Side-chain swaps in a minibinder against an ABC transporter ATPase

The target is an ABC transporter ATPase from a Flavobacteriales bacterium, possibly a single domain of it.

Target sequence: MQQIYKNLFPDLPGHCRVWIYTSNRIISSIESQEILKEIKSFVGSWQTHQKSLNADGTILLDRCLVFAVDEEIQSISGCSIDSSVKFVKSIGQKYNIDFFNRLNILLLKDENPLMVSYHELNNYKDAYLFNPNVETLAKMRSEWIVPVLDSTFI

Starting binder sequence: MEMTEAEYEEAMRFRVALFRLQPSDPEEGNRALNEFERSERFRRFVRYGKRNPDALEEFLRLVEEL

Backbone model:
Amino acid sequence: MQQIYKNLFPDLPGHCRVWIYTSNRIISSIESQEILKEIKSFVGSWQTHQKSLNADGTILLDRCLVFAVDEEIQSISGCSIDSSVKFVKSIGQKYNIDFFNRLNILLLKDENPLMVSYHELNNYKDAYLFNPNVETLAKMRSEWIVPVLDSTFI
Amino acid sequence: MEMTEAEYEEAMRFRVALFRLQPSDPEEGNRALNEFERSERFRRFVRYGKRNPDALEEFLRLVEEL
Repeated sequence: MQQIYKNLFPDLPGHCRVWIYTSNRIISSIESQEILKEIKSFVGSWQTHQKSLNADGTILLDRCLVFAVDEEIQSISGCSIDSSVKFVKSIGQKYNIDFFNRLNILLLKDENPLMVSYHELNNYKDAYLFNPNVETLAKMRSEWIVPVLDSTFI
Repeated sequence: MEMTEAEYEEAMRFRVALFRLQPSDPEEGNRALNEFERSERFRRFVRYGKRNPDALEEFLRLVEEL
């Protein structure tokens, strides 16, 4: 279970900083395809200097926008959270999605993703939770999905 | 030392406030959450909720009030 994403962004090292933006709704397949193209274009523009922005981005589970940046190999100063936040806000405005409410919790129940509100979480003690607070790609590859009962959320 | 119910409520409100941090500063929000989650206060908070499920349920409903 926890190893499903062990190969996420396989060309990036594990020390990359990661940001996860969880949608308040299921994103349709058509919207996801469009958003993925916009994500790849955005990340590609981070590489406009001679080289070496080590970054990637994707959409997972039709519910999460994920970005990773290797800040140790740095030719783009200030490729920071501000840049990805502005991009994600623009996507949210375009598609009518709120990516910034941390009370929206993504669970995995019976192998199916399920979005719930934090106050409902006590009803899902038998599920897994996608921990939105992982901070590195290494942790996302290994620790993104945890049992609800082993989490600090309850 | 076990947390009091009043301390538990205050810690829960603090956690909810961190979950609601504005999008303009998500990195500050993540840092603040990580800092809180490493604290002894947080360990007592988690332990209290697991030992007092009625209190946990009561204070999870407070999330709805904002």

All structures here were computed, as was every verdict on whether a swap helped, hurt or preserved binding; nothing was measured.

1. We begin with N34D, in the binder's second helix, which ranked worse than the starting design. The swap turned a neutral amide into a negative charge. Neither version could be placed reliably on the target, so contacts offered no explanation, and the starting design remained the current lead.

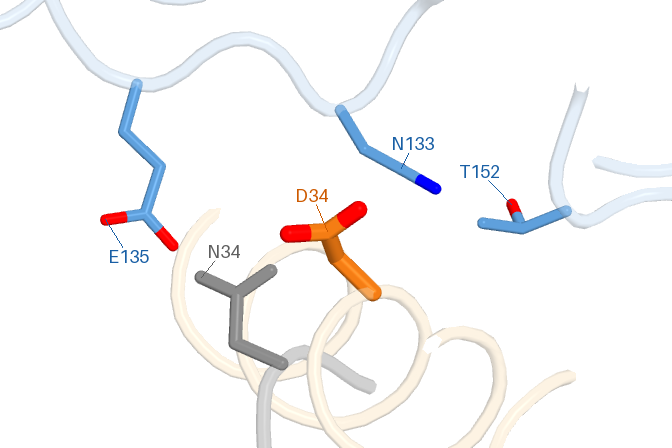
N34D near target Asn133, Glu135 and Thr152, with the old side chain gray, the new one orange and target residues blue. Dashes in these pictures mark polar contacts in a single prediction; some don't hold up in repeat predictions, and the text doesn't count them.

2. G29E, in the same helix, was predicted to impair binding. Glutamate added bulk and charge where glycine had no side chain, but the binder's position stayed uncertain and the cause was unclear. The swap was dropped.

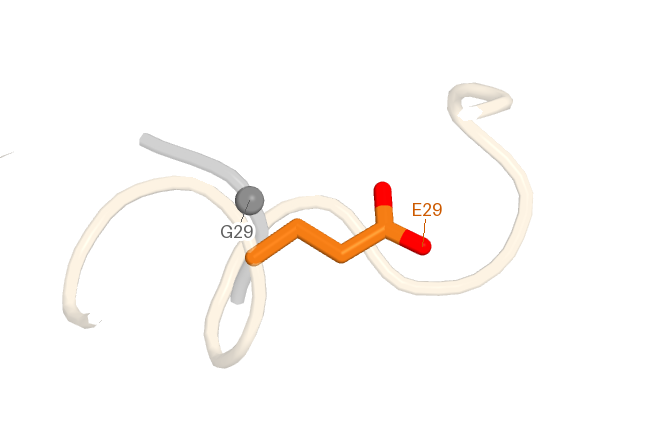
G29E, with the old binder laid onto the new pose and no target residue near enough to draw.

3. R15Y, in the first helix, ranked better and became the current lead. The binder now had a credible pose, with Tyr15 grazing target Arg102, Leu103 and Phe153. Such light contact explained little, though a neutral ring may have suited a patch of hydrophobic and positive residues better than another arginine did.

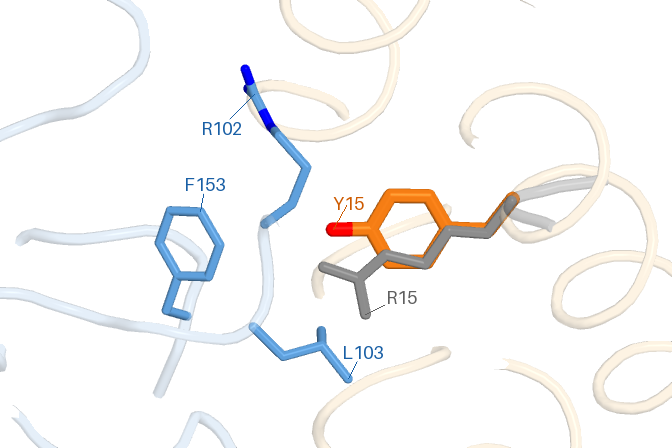
R15Y beside target Arg102, Leu103 and Phe153, with the old binder laid onto the new pose.

4. The combination of M12R, N34D and E64K ranked far worse, and the pose became uncertain again. In the current lead, binder Met12 and Glu64 had no lasting contact with the target, whereas Asn34 hydrogen-bonded to target Arg102, Asn133 and Glu135. An aspartate beside Glu135 might have been repelled, but the swaps came together and none could be singled out. All were discarded.

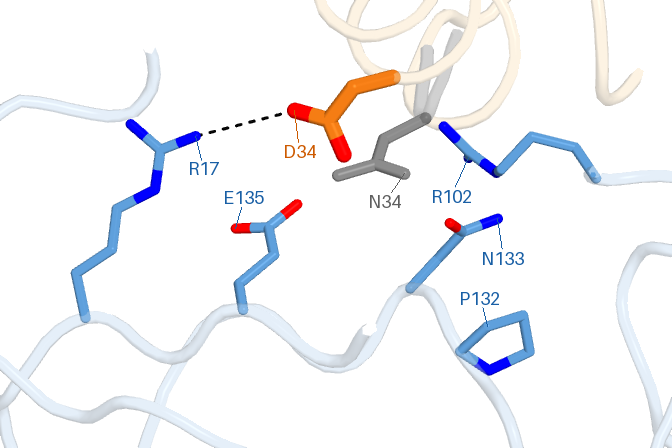
N34D with target Arg17, Arg102, Pro132, Asn133 and Glu135.

5. Together, N30W, R38D and F42Q were predicted to impair binding severely. Binder Asn30 had rested on target Ile81, Arg38 had formed a salt bridge with target Glu135, and Phe42, in the third helix, had lain against target Thr152 and Phe153. No dependable pose survived. Reversing a paired charge or losing an aromatic contact could each have been costly, but this design could not apportion the blame, and it was set aside.

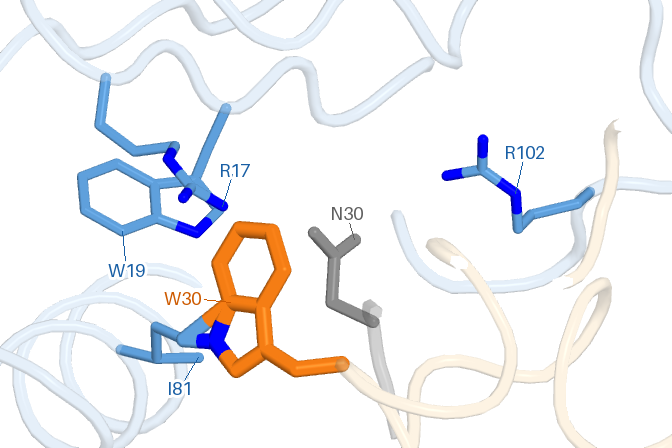
N30W with target Arg17, Trp19, Ile81 and Arg102.

6. With A32R, D54E and E64K, the design ranked better. Of the new side chains, only Lys64, in the fourth helix, reached the target, settling against His119. The binder also shifted: its Tyr15 and Phe19 met target Tyr118, and its Gln22 hydrogen-bonded to the backbone of target Phe100. Meanwhile binder Pro26 left target Asp82 and Val85, and Glu27 lost a salt bridge with target Arg17. The new seating may have accounted for the gain, but no single swap could claim it. All three entered the current lead.

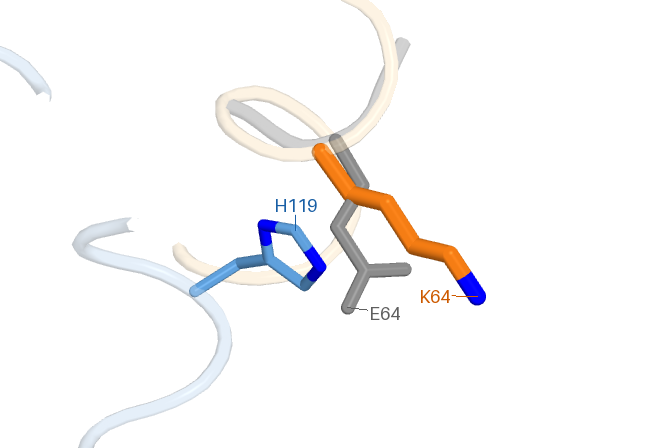
E64K beside target His119, with the old binder laid onto the new pose.

7. E27M, in the second helix, ranked far worse and was not kept. Glutamate had lain against target Val85; methionine went to Ile81 instead, and the pose moved. Binder Pro26 regained Val85, but Tyr15 and Phe19 both came off target Tyr118. A hydrophobic side chain looked reasonable beside valine and isoleucine, yet removing the charge seems to have encouraged a poorer arrangement overall.

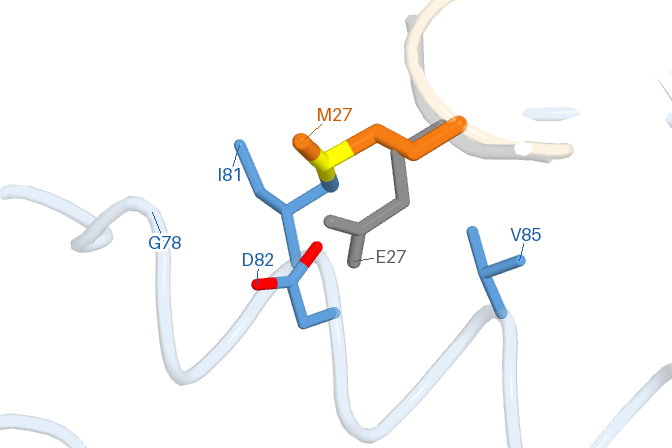
E27M with target Gly78, Ile81, Asp82 and Val85, the old binder laid onto the new pose.

8. R38I, further along that helix, was predicted to impair binding greatly, so the current lead stood. Binder Arg38 had reached target Asn133 and Glu135, despite sitting near the like charge of target Arg17. Isoleucine removed that possible repulsion but left the binder without a reliable pose. This polar patch probably needed arginine's length and hydrogen-bonding ability, which a short, branched hydrocarbon could not supply.

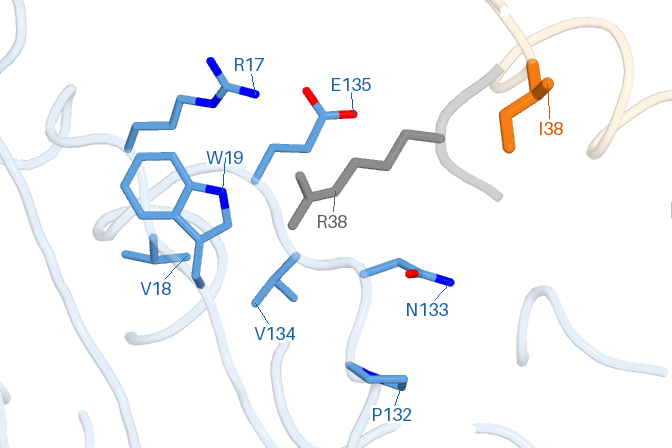
R38I among target Arg17, Val18, Trp19 and Pro132 to Glu135, with the variant laid onto the earlier design's pose.

9. For L60S, in the fourth helix, the ranking was far worse. Leucine had nestled against target Tyr118 and His119, while serine only brushed His119. The small, polar side chain presumably left uncovered the ring surfaces that leucine had shielded from water. Leu60 stayed.

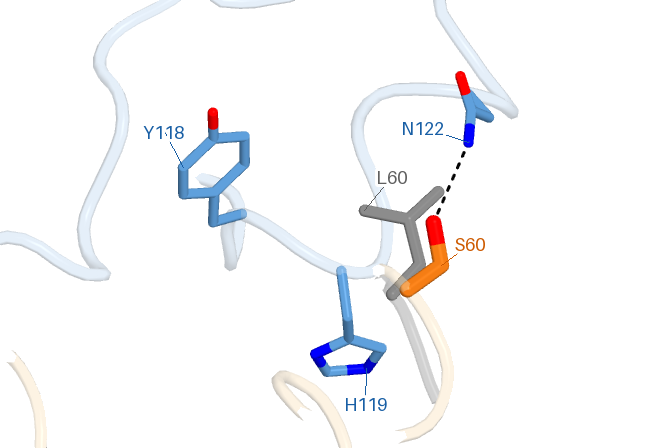
L60S facing target Tyr118, His119 and Asn122.

10. N30W, this time alone, was predicted to improve binding and joined the current lead. Asparagine had touched target Phe100 and hydrogen-bonded to Arg102. Tryptophan gave up that bond but spread across target Trp19, Tyr21, Ile81, Val85, Phe100 and Arg102. Binder Arg38 also gained a hydrogen bond to the backbone of target Val18, although Tyr15 left target Tyr118 and Gln22 left Phe100. Filling this largely hydrophobic site with a broad ring apparently outweighed those losses. Notice that design 5 had carried the same swap: a combination can hide a useful change.

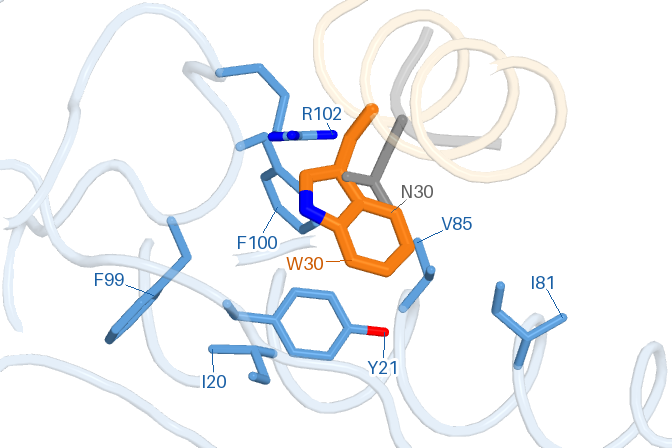
N30W among target Ile20, Tyr21, Ile81, Val85, Phe99, Phe100 and Arg102.

11. N34D, on this newer background, ranked about the same. Asparagine now only skimmed target Arg102 and Pro132, whereas aspartate formed a salt bridge with Arg102. Elsewhere, binder Phe59 gained target Tyr118, while Gln22 lost target Arg102 and Arg38 lost Glu135. The new ion pair brought no net benefit, perhaps because such losses offset it, and Asn34 was retained. Compared with design 1, the result suggested that this swap's effect depended on the surrounding sequence.

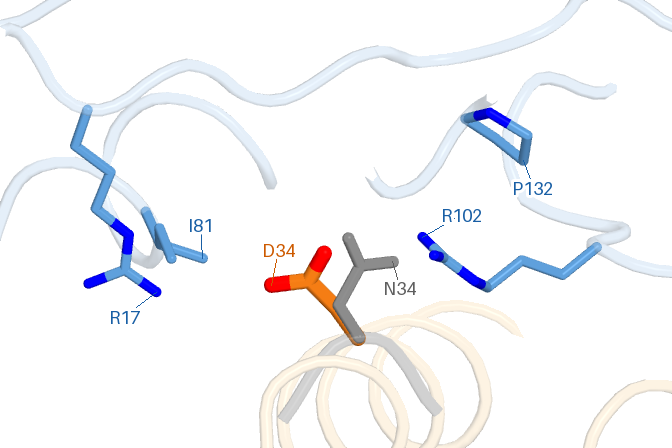
N34D with target Arg17, Ile81, Arg102 and Pro132.

12. E27D left predicted binding essentially unchanged. By now binder Glu27 lay against target Val85, Lys89 and Phe100 and formed a salt bridge with Lys89. The shorter aspartate lost Val85 but held on to Phe100 and the bridge, which suggested that charge mattered more than length here. The current lead kept its glutamate.

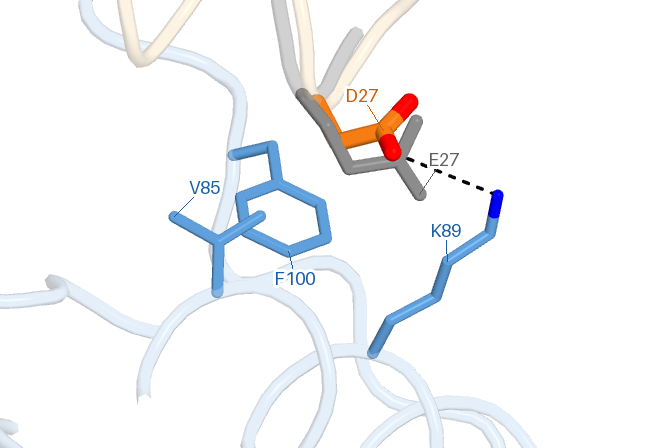
E27D beside target Val85, Lys89 and Phe100.

13. P23A, at the end of the first helix, ranked better and was carried forward. Neither proline nor alanine made steady contact with the target, so the effect was presumably indirect; releasing proline's backbone constraint may have let the helices adjust. Binder Tyr15 returned to target Tyr118, Pro26 met Phe100, and Asn34 settled against Arg102. Some contacts went the other way, including a hydrogen bond from binder Lys50 to the backbone of target Ser151.

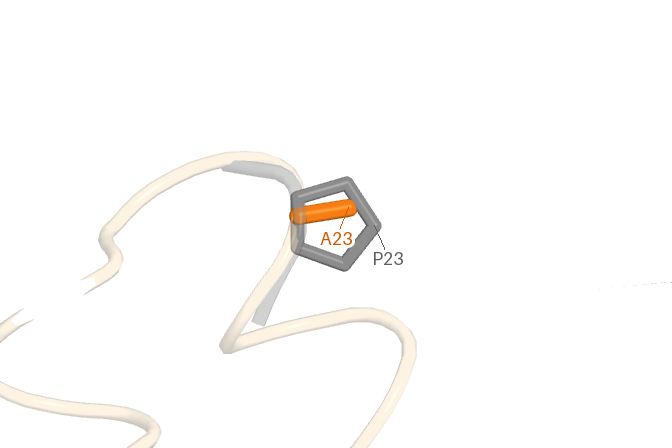
P23A, with no target residue near enough to draw.

14. L33R, in the second helix, ranked far worse and was rejected. Leucine had rested on target Arg102. Arginine still touched it, but placed one positive charge next to another. Binder Phe19 and Asn34 lost their contacts with Arg102, and Tyr15 left target Tyr118. Repulsion was the likely cause, disturbing a target residue on which several binder side chains leaned.

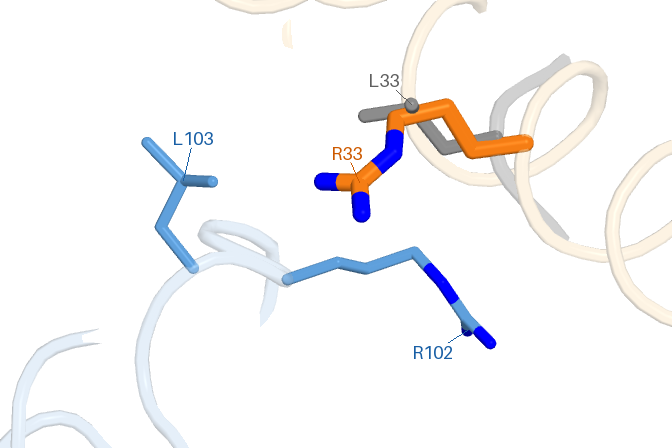
L33R beside target Arg102 and Leu103.

15. L60I was predicted to impair binding, and the current lead was unchanged. Leucine had spanned target Tyr118, His119 and Asn122; isoleucine kept only His119. Gains elsewhere, such as binder Trp30 against target Ile81, did not compensate. The two side chains are equal in size and similarly hydrophobic, so shape probably mattered: isoleucine branches closer to the backbone.

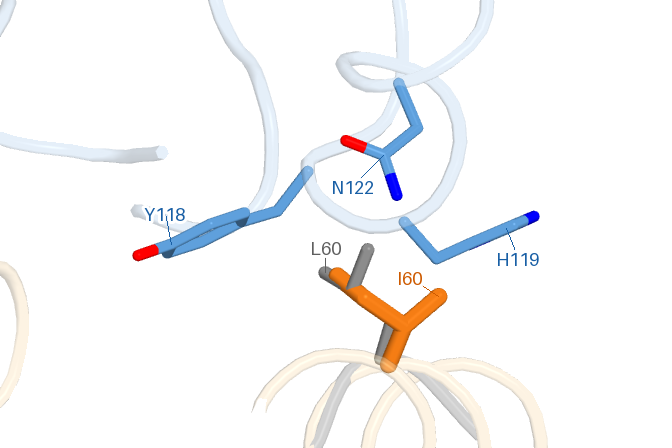
L60I facing target Tyr118, His119 and Asn122.

16. The set of P26L, E37S and L56F ranked far worse, and none was kept. Binder Pro26 had sat on target Phe100 and Leu56 on target Ile154, while Glu37 had made a salt bridge with target Arg102 and a hydrogen bond to Asn133. Afterwards the binder had no trustworthy placement. Serine lacked glutamate's charge and reach, and the larger residues may have crowded their sites, but these effects could not be separated.

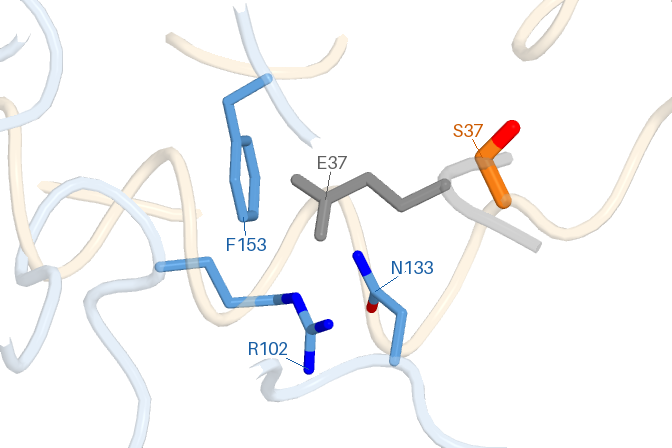
E37S with target Arg102, Asn133 and Phe153, the variant laid onto the earlier design's pose.

17. With E27K, binding was predicted to be heavily impaired, so Glu27 stayed. The salt bridge with target Lys89 vanished, along with the contacts with Val85 and Phe100. Lysine lay against target Ile81 instead, with a backbone hydrogen bond to Asp82, and binder Arg31 lost its salt bridge with Asp82. Taken with the methionine and aspartate results, this pointed to a preference for negative charge at binder position 27.

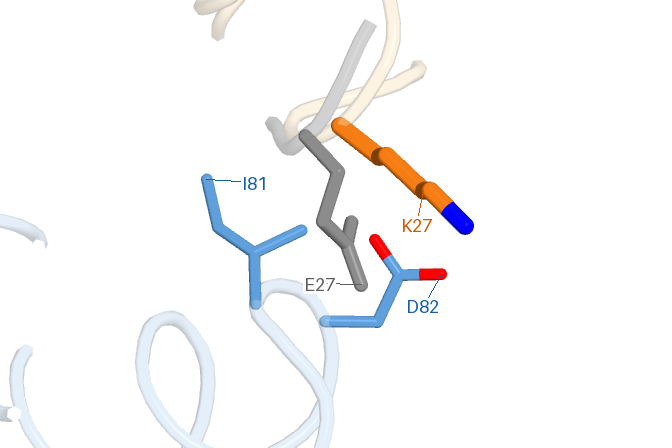
E27K beside target Ile81 and Asp82, with the old binder laid onto the new pose.

18. L60Q ranked worse and was dropped. Where leucine had sat firmly on target Tyr118, His119 and Asn122, glutamine made only glancing contact with Tyr118, Asn122, Phe153 and Ile154. Binder Tyr15 and Phe19 also came away from Tyr118. As with serine and isoleucine, the replacement seemed unable to match leucine's blend of shape and hydrophobic surface.

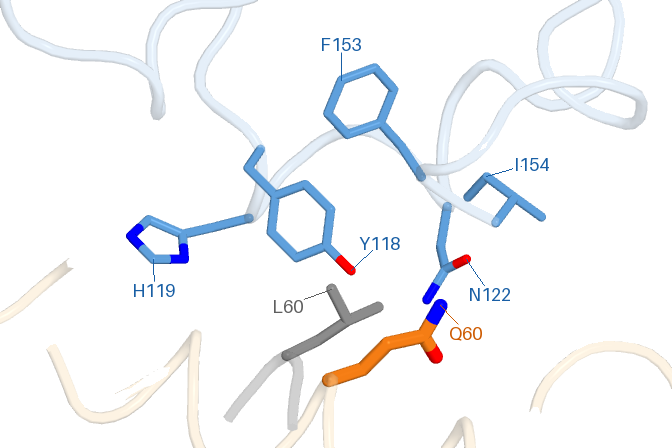
L60Q with target Tyr118, His119, Asn122, Phe153 and Ile154.

19. F19L, in the first helix, was predicted to impair binding and was not adopted. Phenylalanine had bridged target Arg102, Leu103 and Tyr118, but leucine touched only Leu103, and binder Asn34 lost Arg102 as well. The flat ring probably supplied reach and a face suited to arginine and tyrosine that leucine lacked.

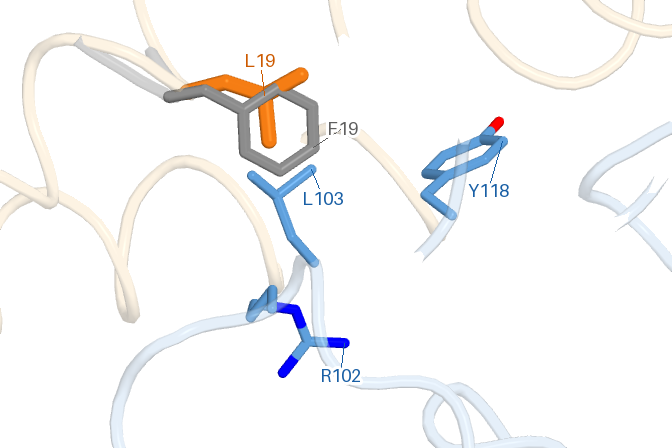
F19L with target Arg102, Leu103 and Tyr118.

The best overall was design 13, which carried R15Y, P23A, N30W, A32R, D54E and E64K. It ranked far better than the start, and its interface was predicted with confidence.

Final binder sequence: MEMTEAEYEEAMRFYVALFRLQASDPEEGWRRLNEFERSERFRRFVRYGKRNPEALEEFLRLVKEL

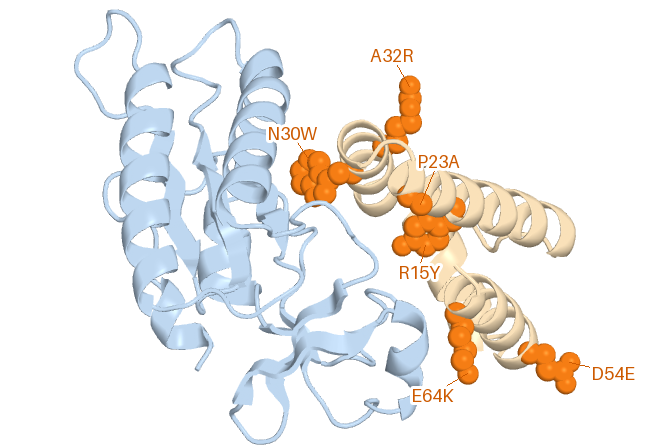
The whole final complex, with the target pale blue, the binder pale orange and the side chains that differ from the start as orange spheres.

So what does this target want? The predictions favored aromatic and hydrophobic side chains at several binder positions: tryptophan at 30 over target Trp19, Tyr21, Val85, Phe100 and Arg102; phenylalanine at 19 across Arg102, Leu103 and Tyr118; tyrosine at 15 on Tyr118; and leucine at 60 against Tyr118, His119 and Asn122. Binder Phe42, Val46 and Leu56 covered the target's tail from Ser151 to Ile154, though none was tested alone.

Around these, the predictions favored an acid at binder position 27 facing target Lys89, arginine at 38 reaching Glu135 and the backbones of Val18 and Val134, and an uncharged leucine at 33 on Arg102. Away from the interface, alanine was preferred to proline at 23. Salt bridges from binder Arg31 to target Asp82 and from binder Glu37 to target Arg102 were also present, but their individual worth was not established.

The predictions argued against positive charge at binder positions 27 and 33, a hydrophobic replacement at 27 or 38, trading the ring at 19 for leucine, and polar or differently branched residues at 60.